Side chain choices in a minibinder for a YkgJ family protein

The surface this binder covers belongs to a YkgJ family cysteine cluster protein from Bacteroidota. It takes in one face of a helix, where charged, polar and hydrophobic side chains mingle, along with nearby strands and loops. The binder is a 64-residue miniprotein with three helices.

Target sequence: MKINSKQKDNYNKLREEIDSISAKLENEHKKHLSCKSGCDLCCMDYSIFPIEFFSILGELKKENFQPDTLEKNKSKNECIFLKDHRCSIYPFRPIICRTHGLPLLYANNEGEWELSACELNFTKFNFEEFTVDNTFPQDKFNSKLYLLNKEFITQLNNNSFSEFDLIPIKDLIKQL

Starting binder: MRKYTRKEAYEILKEYLEEDEGIKPGPSGAVNYLVSEVLADGKEYDSPEDVIEEAKKYLEELKQ

Co-folded model of the target and the binder:
């Protein structure tokens, strides 16, 4: 399965938009963020939409990524690409990995606002000061990603995936 | 014109998205996102149809 150039461009634009917002928020909240180079508490075994999976797979193939350089004997919940407390695929990270540590604003299944942030961050911050303008707009970007994935699956025209299917990141190794 | 509650807008837009756009509620976040945008800044509407018309603008932006 391959992602076409239009789909890859649209996914890349989404990642770039997210990186821009994340950089702004990291700078704005700098003194309340405990994340440092080498912090890996959020590097877990996530699953991602097919559009992300096949985009990253294509990037790793173009870079001739060698899976035998990865650490052996990782725990079940640990990301397979975590090596020496750093992500070995950092430029190609899926979207969930591009907002770690930031205050994420979203609505739950009851339509109520929720805020998610790493428990190590914002320990001295007044939570009443979080607004739509100083948090990451999670629902917007979840929606953009979902729509891109739905279009990708529809264009595959082969019933390999439904619109809510996720693929474990560790499955990338099986196709390299 | 009146302000719609978040619950009212949710039910209007959930039905619209499922029936007209084939977008199911759940992990997509699309219903909640559109609700947030149509209610932003205390916006008021005359009818559920006007809520839907405003939501269409944001839905098209998501597809960009």

All the complexes here are models, and every binding outcome is predicted from them rather than measured. Each mutant is made from and compared with the parent sequence, meaning the best design up to that point. Residues numbered above 100 belong to the target, and the rest to the binder.

E21A+L62A shortens two binder side chains: Glu21 in helix 1, which has no lasting contact with the target, and Leu62 in helix 3, which rests against Ser143, Lys144 and Leu147 on the target helix. For binding, the pair is predicted to be very harmful. The mutant cannot be placed reliably on the target. Losing leucine's hydrophobic bulk is a plausible cause, though the two substitutions are not separated.

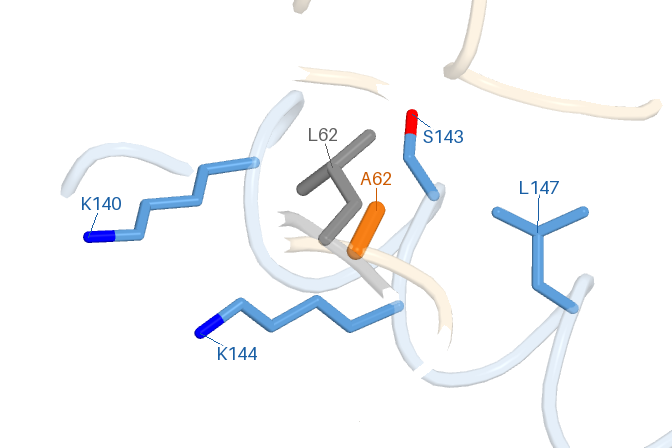
L62A, with the old side chain in gray, the new one in orange, and target Lys140, Ser143, Lys144 and Leu147 in blue. Only one of the repeated predictions is pictured each time, with dashes for its possible hydrogen bonds; the discussion ignores those that don't recur across predictions.

A30L enlarges a helix 2 alanine whose backbone hydrogen bonds to target Ser143. Our model suggests that it enhances recognition of the target. Leu30 keeps that bond and adds packing against Ser143 and Leu147, probably filling space that alanine leaves empty. This seems to outweigh contacts lost at binder Ile23, Lys24 and Gly29, and A30L joins the parent sequence.

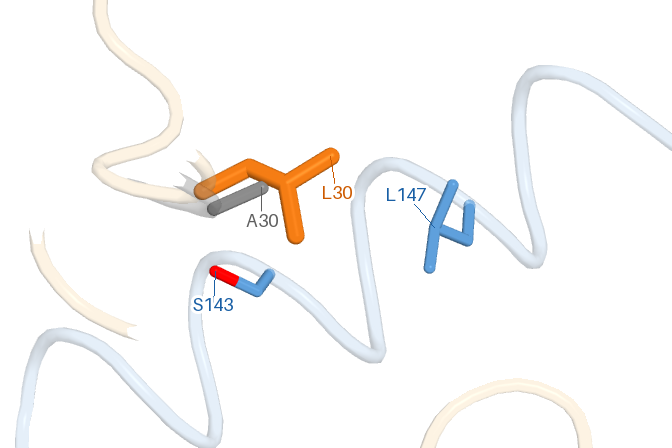
A30L beside target Ser143 and Leu147.

S28A removes the hydroxyl from a helix 2 serine lying against target Tyr146. When you put it into the binder, predicted affinity holds about level. Ala28 makes no consistent contact, but Leu30 now reaches Tyr146, which may compensate. The parent sequence keeps serine.

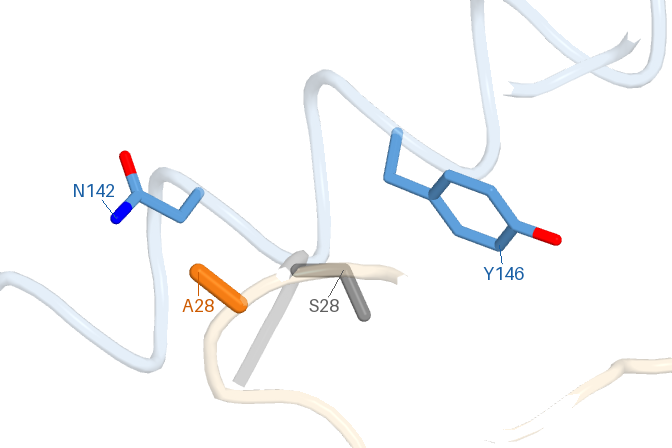
S28A with target Asn142 and Tyr146.

L30Y replaces the leucine that meets target Ser143 and Leu147. For this mutant, we'd expect binding to be far weaker than the parent sequence's. No dependable binding arrangement emerges, perhaps because tyrosine's rigid ring and polar tip fit poorly against the target helix. Leu30 stays.

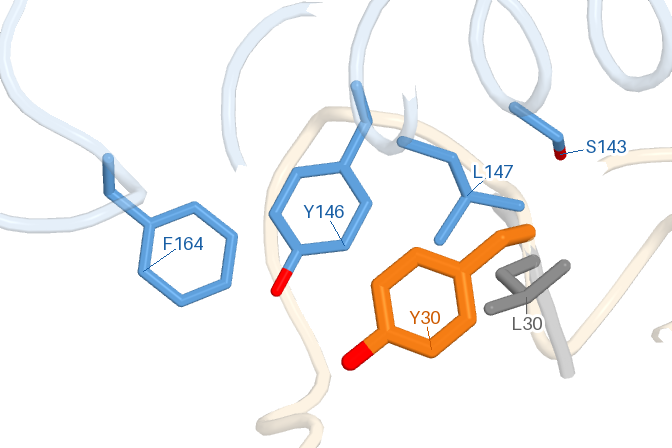
L30Y with target Ser143, Tyr146, Leu147 and Phe164.

I23R puts a charge in the loop after helix 1, where Ile23 touches target Tyr146. With it, the binder is expected to bind less tightly. Arg23 forms a salt bridge with target Glu163, while Pro27 takes over from Ser28 against Tyr146. A surface salt bridge competes with water and may not repay the loss of isoleucine's packing.

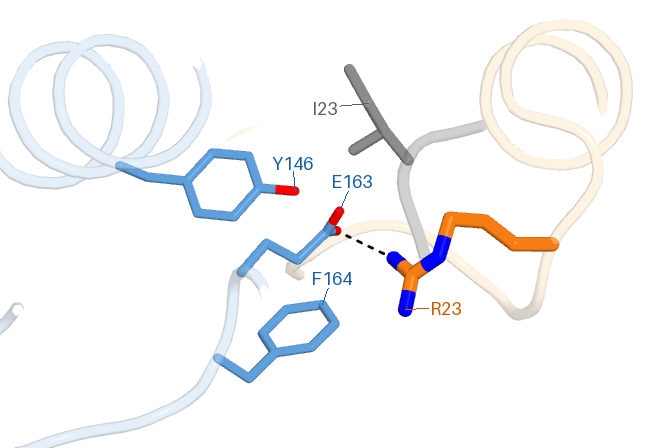
I23R near target Tyr146, Glu163 and Phe164, with the old binder overlaid on the new pose.

I23R+S36V pairs that same replacement of Ile23 with a change at Ser36, which sits in helix 2 against target Trp113. The combination is predicted to be harmful to binding. Val36 still meets Trp113, but Arg23 finds no regular partner. Gains elsewhere, including a salt bridge from binder Glu21 to target Lys150, do not rescue it. Since I23R is unfavorable alone, valine's own effect remains unclear.

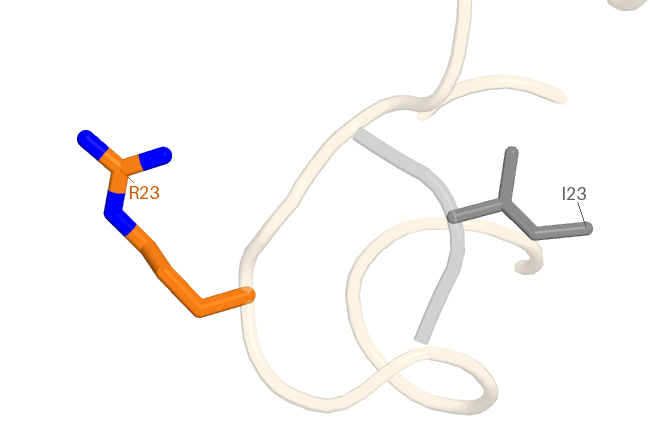
I23R with the old binder overlaid on the new pose and no target residue near enough to draw.

L59T changes a helix 3 leucine that just grazes target Leu147. Our model suggests that this hinders recognition. Thr59 falls out of contact and Leu30 also loses Leu147, although binder Lys24 picks up Glu163. Leu59 may support the hydrophobic cluster around Leu147 in a way that a smaller, polar residue cannot.

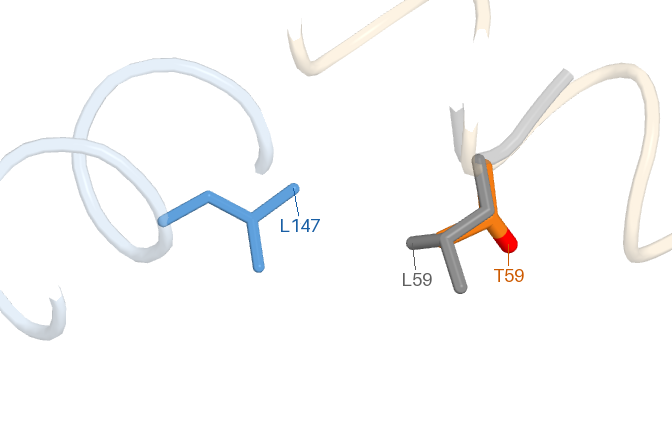
L59T beside target Leu147.

R6L replaces a helix 1 arginine that lies against target Gly111 and hydrogen bonds to its backbone. When you put leucine here, predicted affinity falls. Leu6 still touches Gly111, but its side chain cannot donate a hydrogen bond, which likely explains the drop.

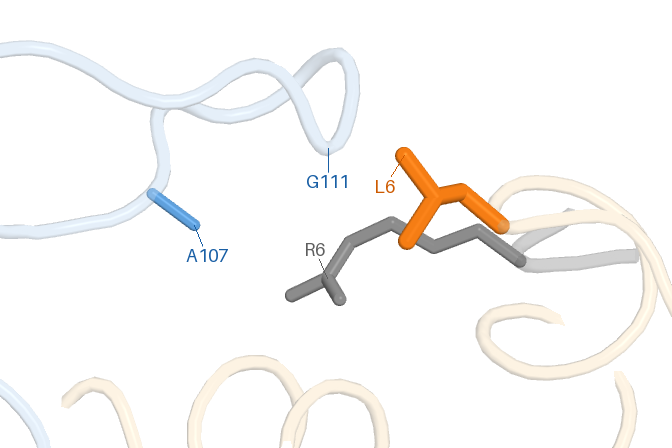
R6L with target Ala107 and Gly111.

R6K+L62M makes conservative changes to Arg6, the partner of target Gly111, and Leu62, which now rests on Lys144 and Leu147. We'd expect this mutant to bind far more weakly than the parent sequence. Lys6 keeps the hydrogen bond but loses the packing, while Met62 keeps leucine's contacts and adds Ser143. The contacts hardly explain so large a loss, and neither substitution can be singled out.

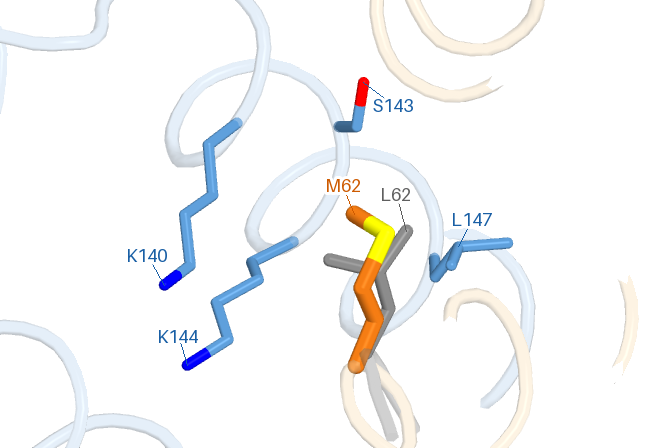
L62M with target Lys140, Ser143, Lys144 and Leu147.

G42D+Y45F alters two binder loop residues with no sustained target contact. With both, the binder is expected to bind about as tightly as before. Neither new residue engages the target, which fits the neutral result, and neither is carried forward.

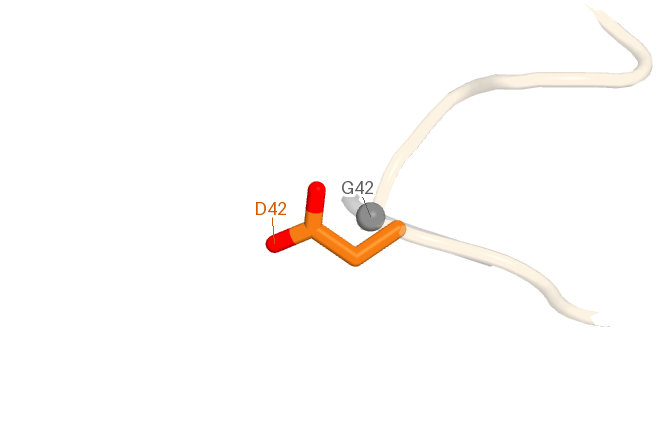
G42D, with no target residue close enough to show.

L62F puts an aromatic ring where helix 3 meets target Lys144 and Leu147. For binding, it is predicted to be severely harmful. The model no longer settles on a trustworthy complex, suggesting that a broad, flat ring does not fit the space leucine occupies.

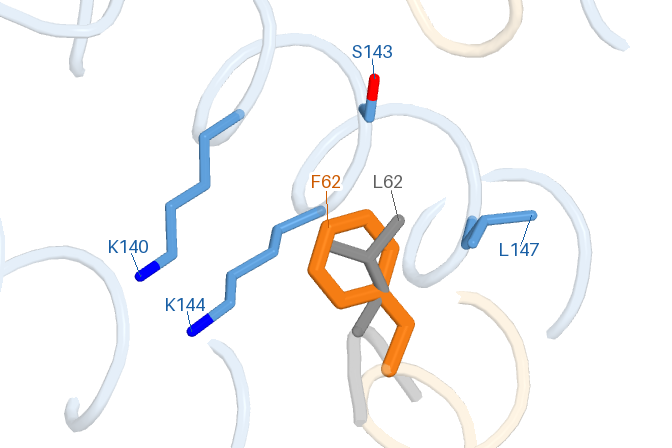
L62F with target Lys140, Ser143, Lys144 and Leu147.

G26A adds a methyl group in the loop before helix 2, where glycine only brushes target Phe164. Our model suggests that it greatly enhances recognition. Ala26 itself has no persistent contact, but its neighbors rearrange: Pro25 settles on Phe164, and Pro27 moves from Phe164 to Tyr146, which Ser28 leaves. Alanine allows fewer backbone conformations than glycine, so it may favor a loop shape that presents both prolines to aromatic rings. The parent sequence now carries G26A+A30L.

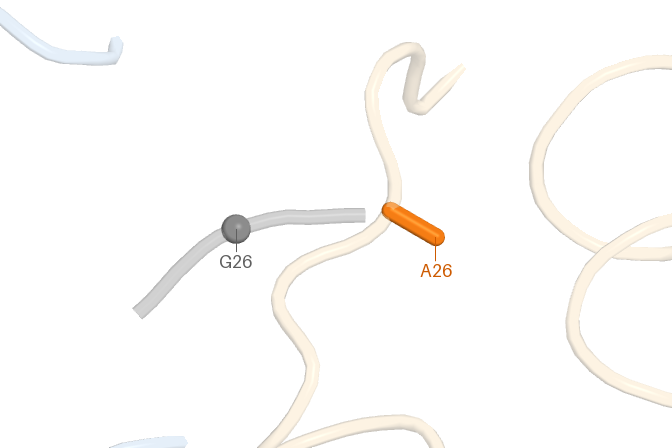
G26A with the old binder superimposed on the new pose and no target residue within drawing range.

Y33I swaps out a helix 2 tyrosine that lies across target Asp139 and Lys140. When you put it in, modeled affinity falls. Ile33 retains only Lys140. Although Leu30 gains Tyr146, Arg6 loses its hydrogen bond and Ser36 leaves Trp113, so the shorter side chain may change how the whole binder sits.

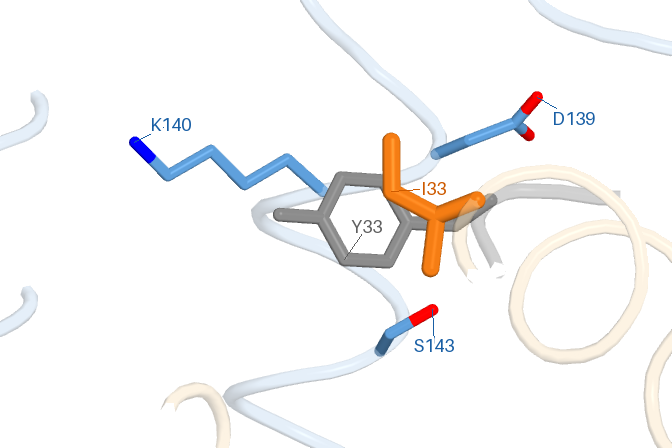
Y33I with target Asp139, Lys140 and Ser143.

L30F changes Leu30, which in this parent sequence touches target Ser143 and bonds to it through the backbone. We'd expect weaker binding from this mutant. Phe30 spreads over Ser143, Tyr146 and Leu147, but the hydrogen bond disappears. The ring may hold helix 2 away from its preferred position even while touching more of the target.

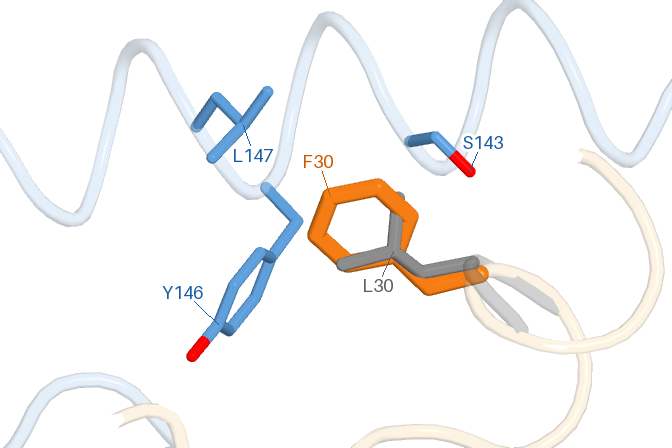
L30F with target Ser143, Tyr146 and Leu147.

S28D introduces a negative charge at Ser28, now in glancing contact with target Asn109. With it, the binder is expected to bind roughly as tightly. Asp28 is just as marginal a partner for Asn109, so this position probably contributes little. Serine is retained.

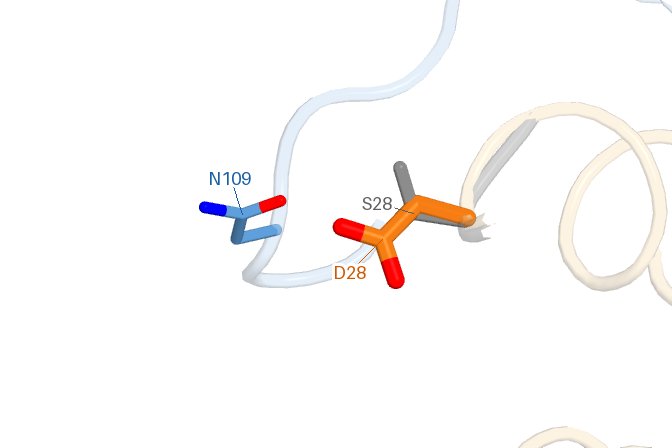
S28D beside target Asn109.

P27L replaces the loop proline resting on target Tyr146. The predicted effect on binding is very harmful. Leu27 reaches both Tyr146 and Phe164, and Lys24 and Ser28 gain contacts, but Pro25 loses Phe164. Proline's ring restrains the backbone, and that restraint may matter more here than leucine's extra reach.

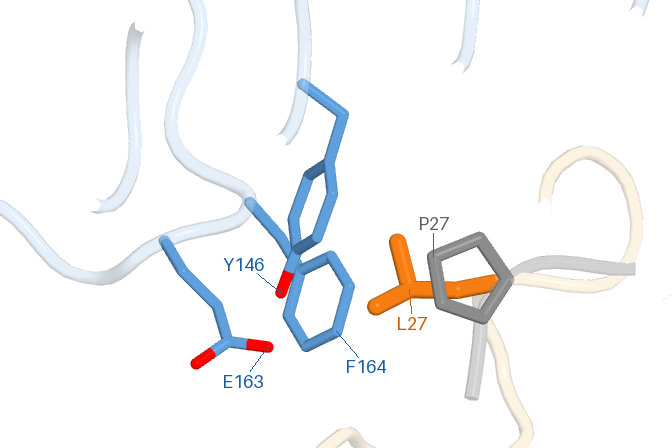
P27L with target Tyr146, Glu163 and Phe164.

L62Y exchanges the leucine against target Lys144 and Leu147 for tyrosine. Our model suggests that this sharply hinders recognition. As with phenylalanine, the binder's placement becomes uncertain, strengthening the inference that this site lacks room for a ring.

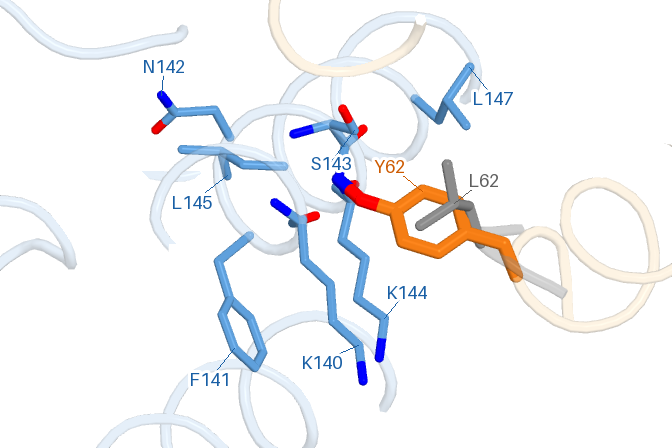
L62Y with target helix residues including Lys140, Ser143, Lys144 and Leu147.

Y33W enlarges the aromatic side chain over target Asp139 and Lys140. When you put tryptophan here, predicted affinity drops. Trp33 keeps both partners and Leu62 even gains Lys140 and Ser143, so the contacts do not explain the result. Tyrosine's shape and hydroxyl may simply suit this charged patch better than either tryptophan or isoleucine.

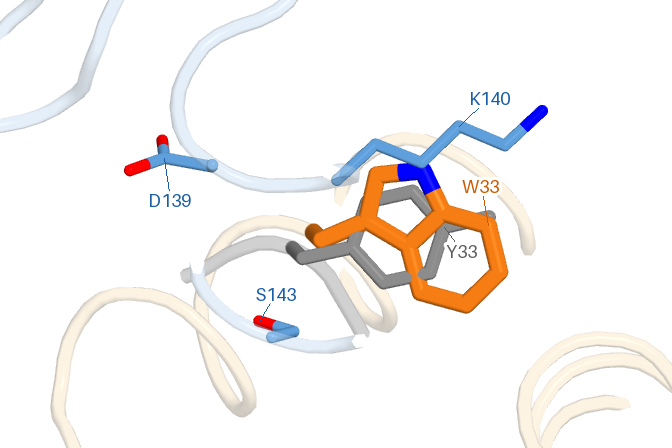
Y33W with target Asp139, Lys140 and Ser143.

G29F+S36Y adds two rings to helix 2, where Gly29 skims target Asp139 and Ser143, and Ser36 touches Trp113. We'd expect binding to be stronger than the parent sequence's. Phe29 nestles against Asp139, Asn142, Ser143 and Tyr146, with a backbone hydrogen bond to Ser143. Tyr36 stays on Trp113, and Leu62 gains Ser143. Phe29 may fill a gap while Tyr36 offers the tryptophan a broader surface, but neither is tested alone, so the credit belongs to the pair. Both are kept.

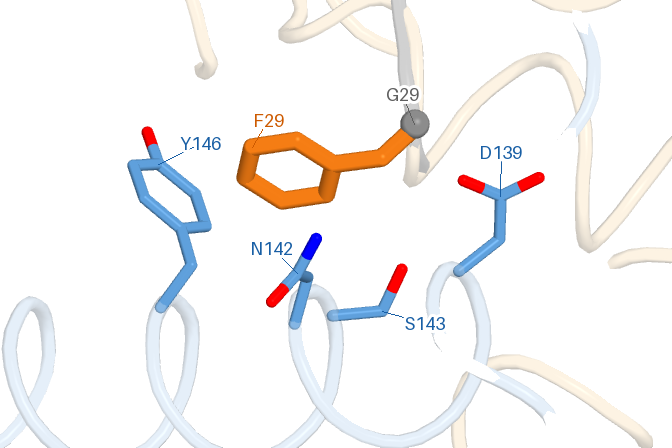
G29F with target Asp139, Asn142, Ser143 and Tyr146.

The best design overall is G26A+G29F+A30L+S36Y. Its interface is modeled with confidence, and it is predicted to bind far better than the starting binder.

Final binder: MRKYTRKEAYEILKEYLEEDEGIKPAPSFLVNYLVYEVLADGKEYDSPEDVIEEAKKYLEELKQ

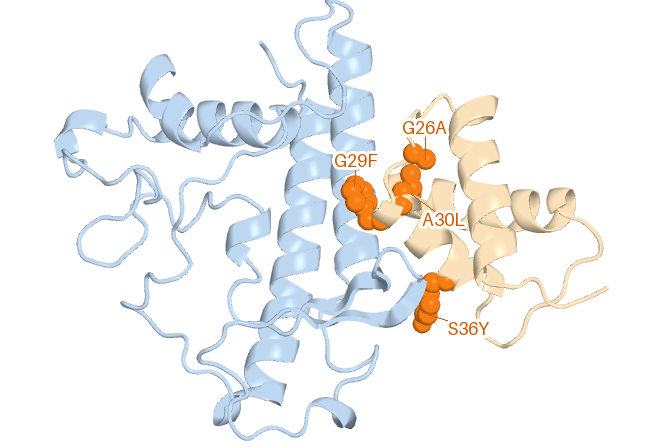
The whole final complex, with the target in pale blue, the binder in pale orange, and side chains that differ from the start as orange spheres.

The predictions favor a binder that covers the target helix from Asp139 to Lys150 with closely fitted side chains. Leucines at binder positions 30, 59 and 62 gather around target Leu147, and Tyr33 lies over Asp139 and Lys140. Phe29 and Tyr36 are favored together, the first against the helix and the second against Trp113. At position 6, arginine offers both packing and a hydrogen bond to the target backbone, at Glu110 in the final model.

Near target Tyr146 and Phe164, the predictions favor a hydrophobic and probably restrained loop, with Ile23, Pro25 and Pro27 making the contacts and Ala26 supporting them. The substitutions tried at 28, 42 and 45 make little difference. The ones to avoid are aromatic rings at 30 or 62, arginine at 23, threonine at 59, leucine at 6 or 27, and isoleucine or tryptophan at 33. In these models, added bulk pays only where the target appears to have room for it.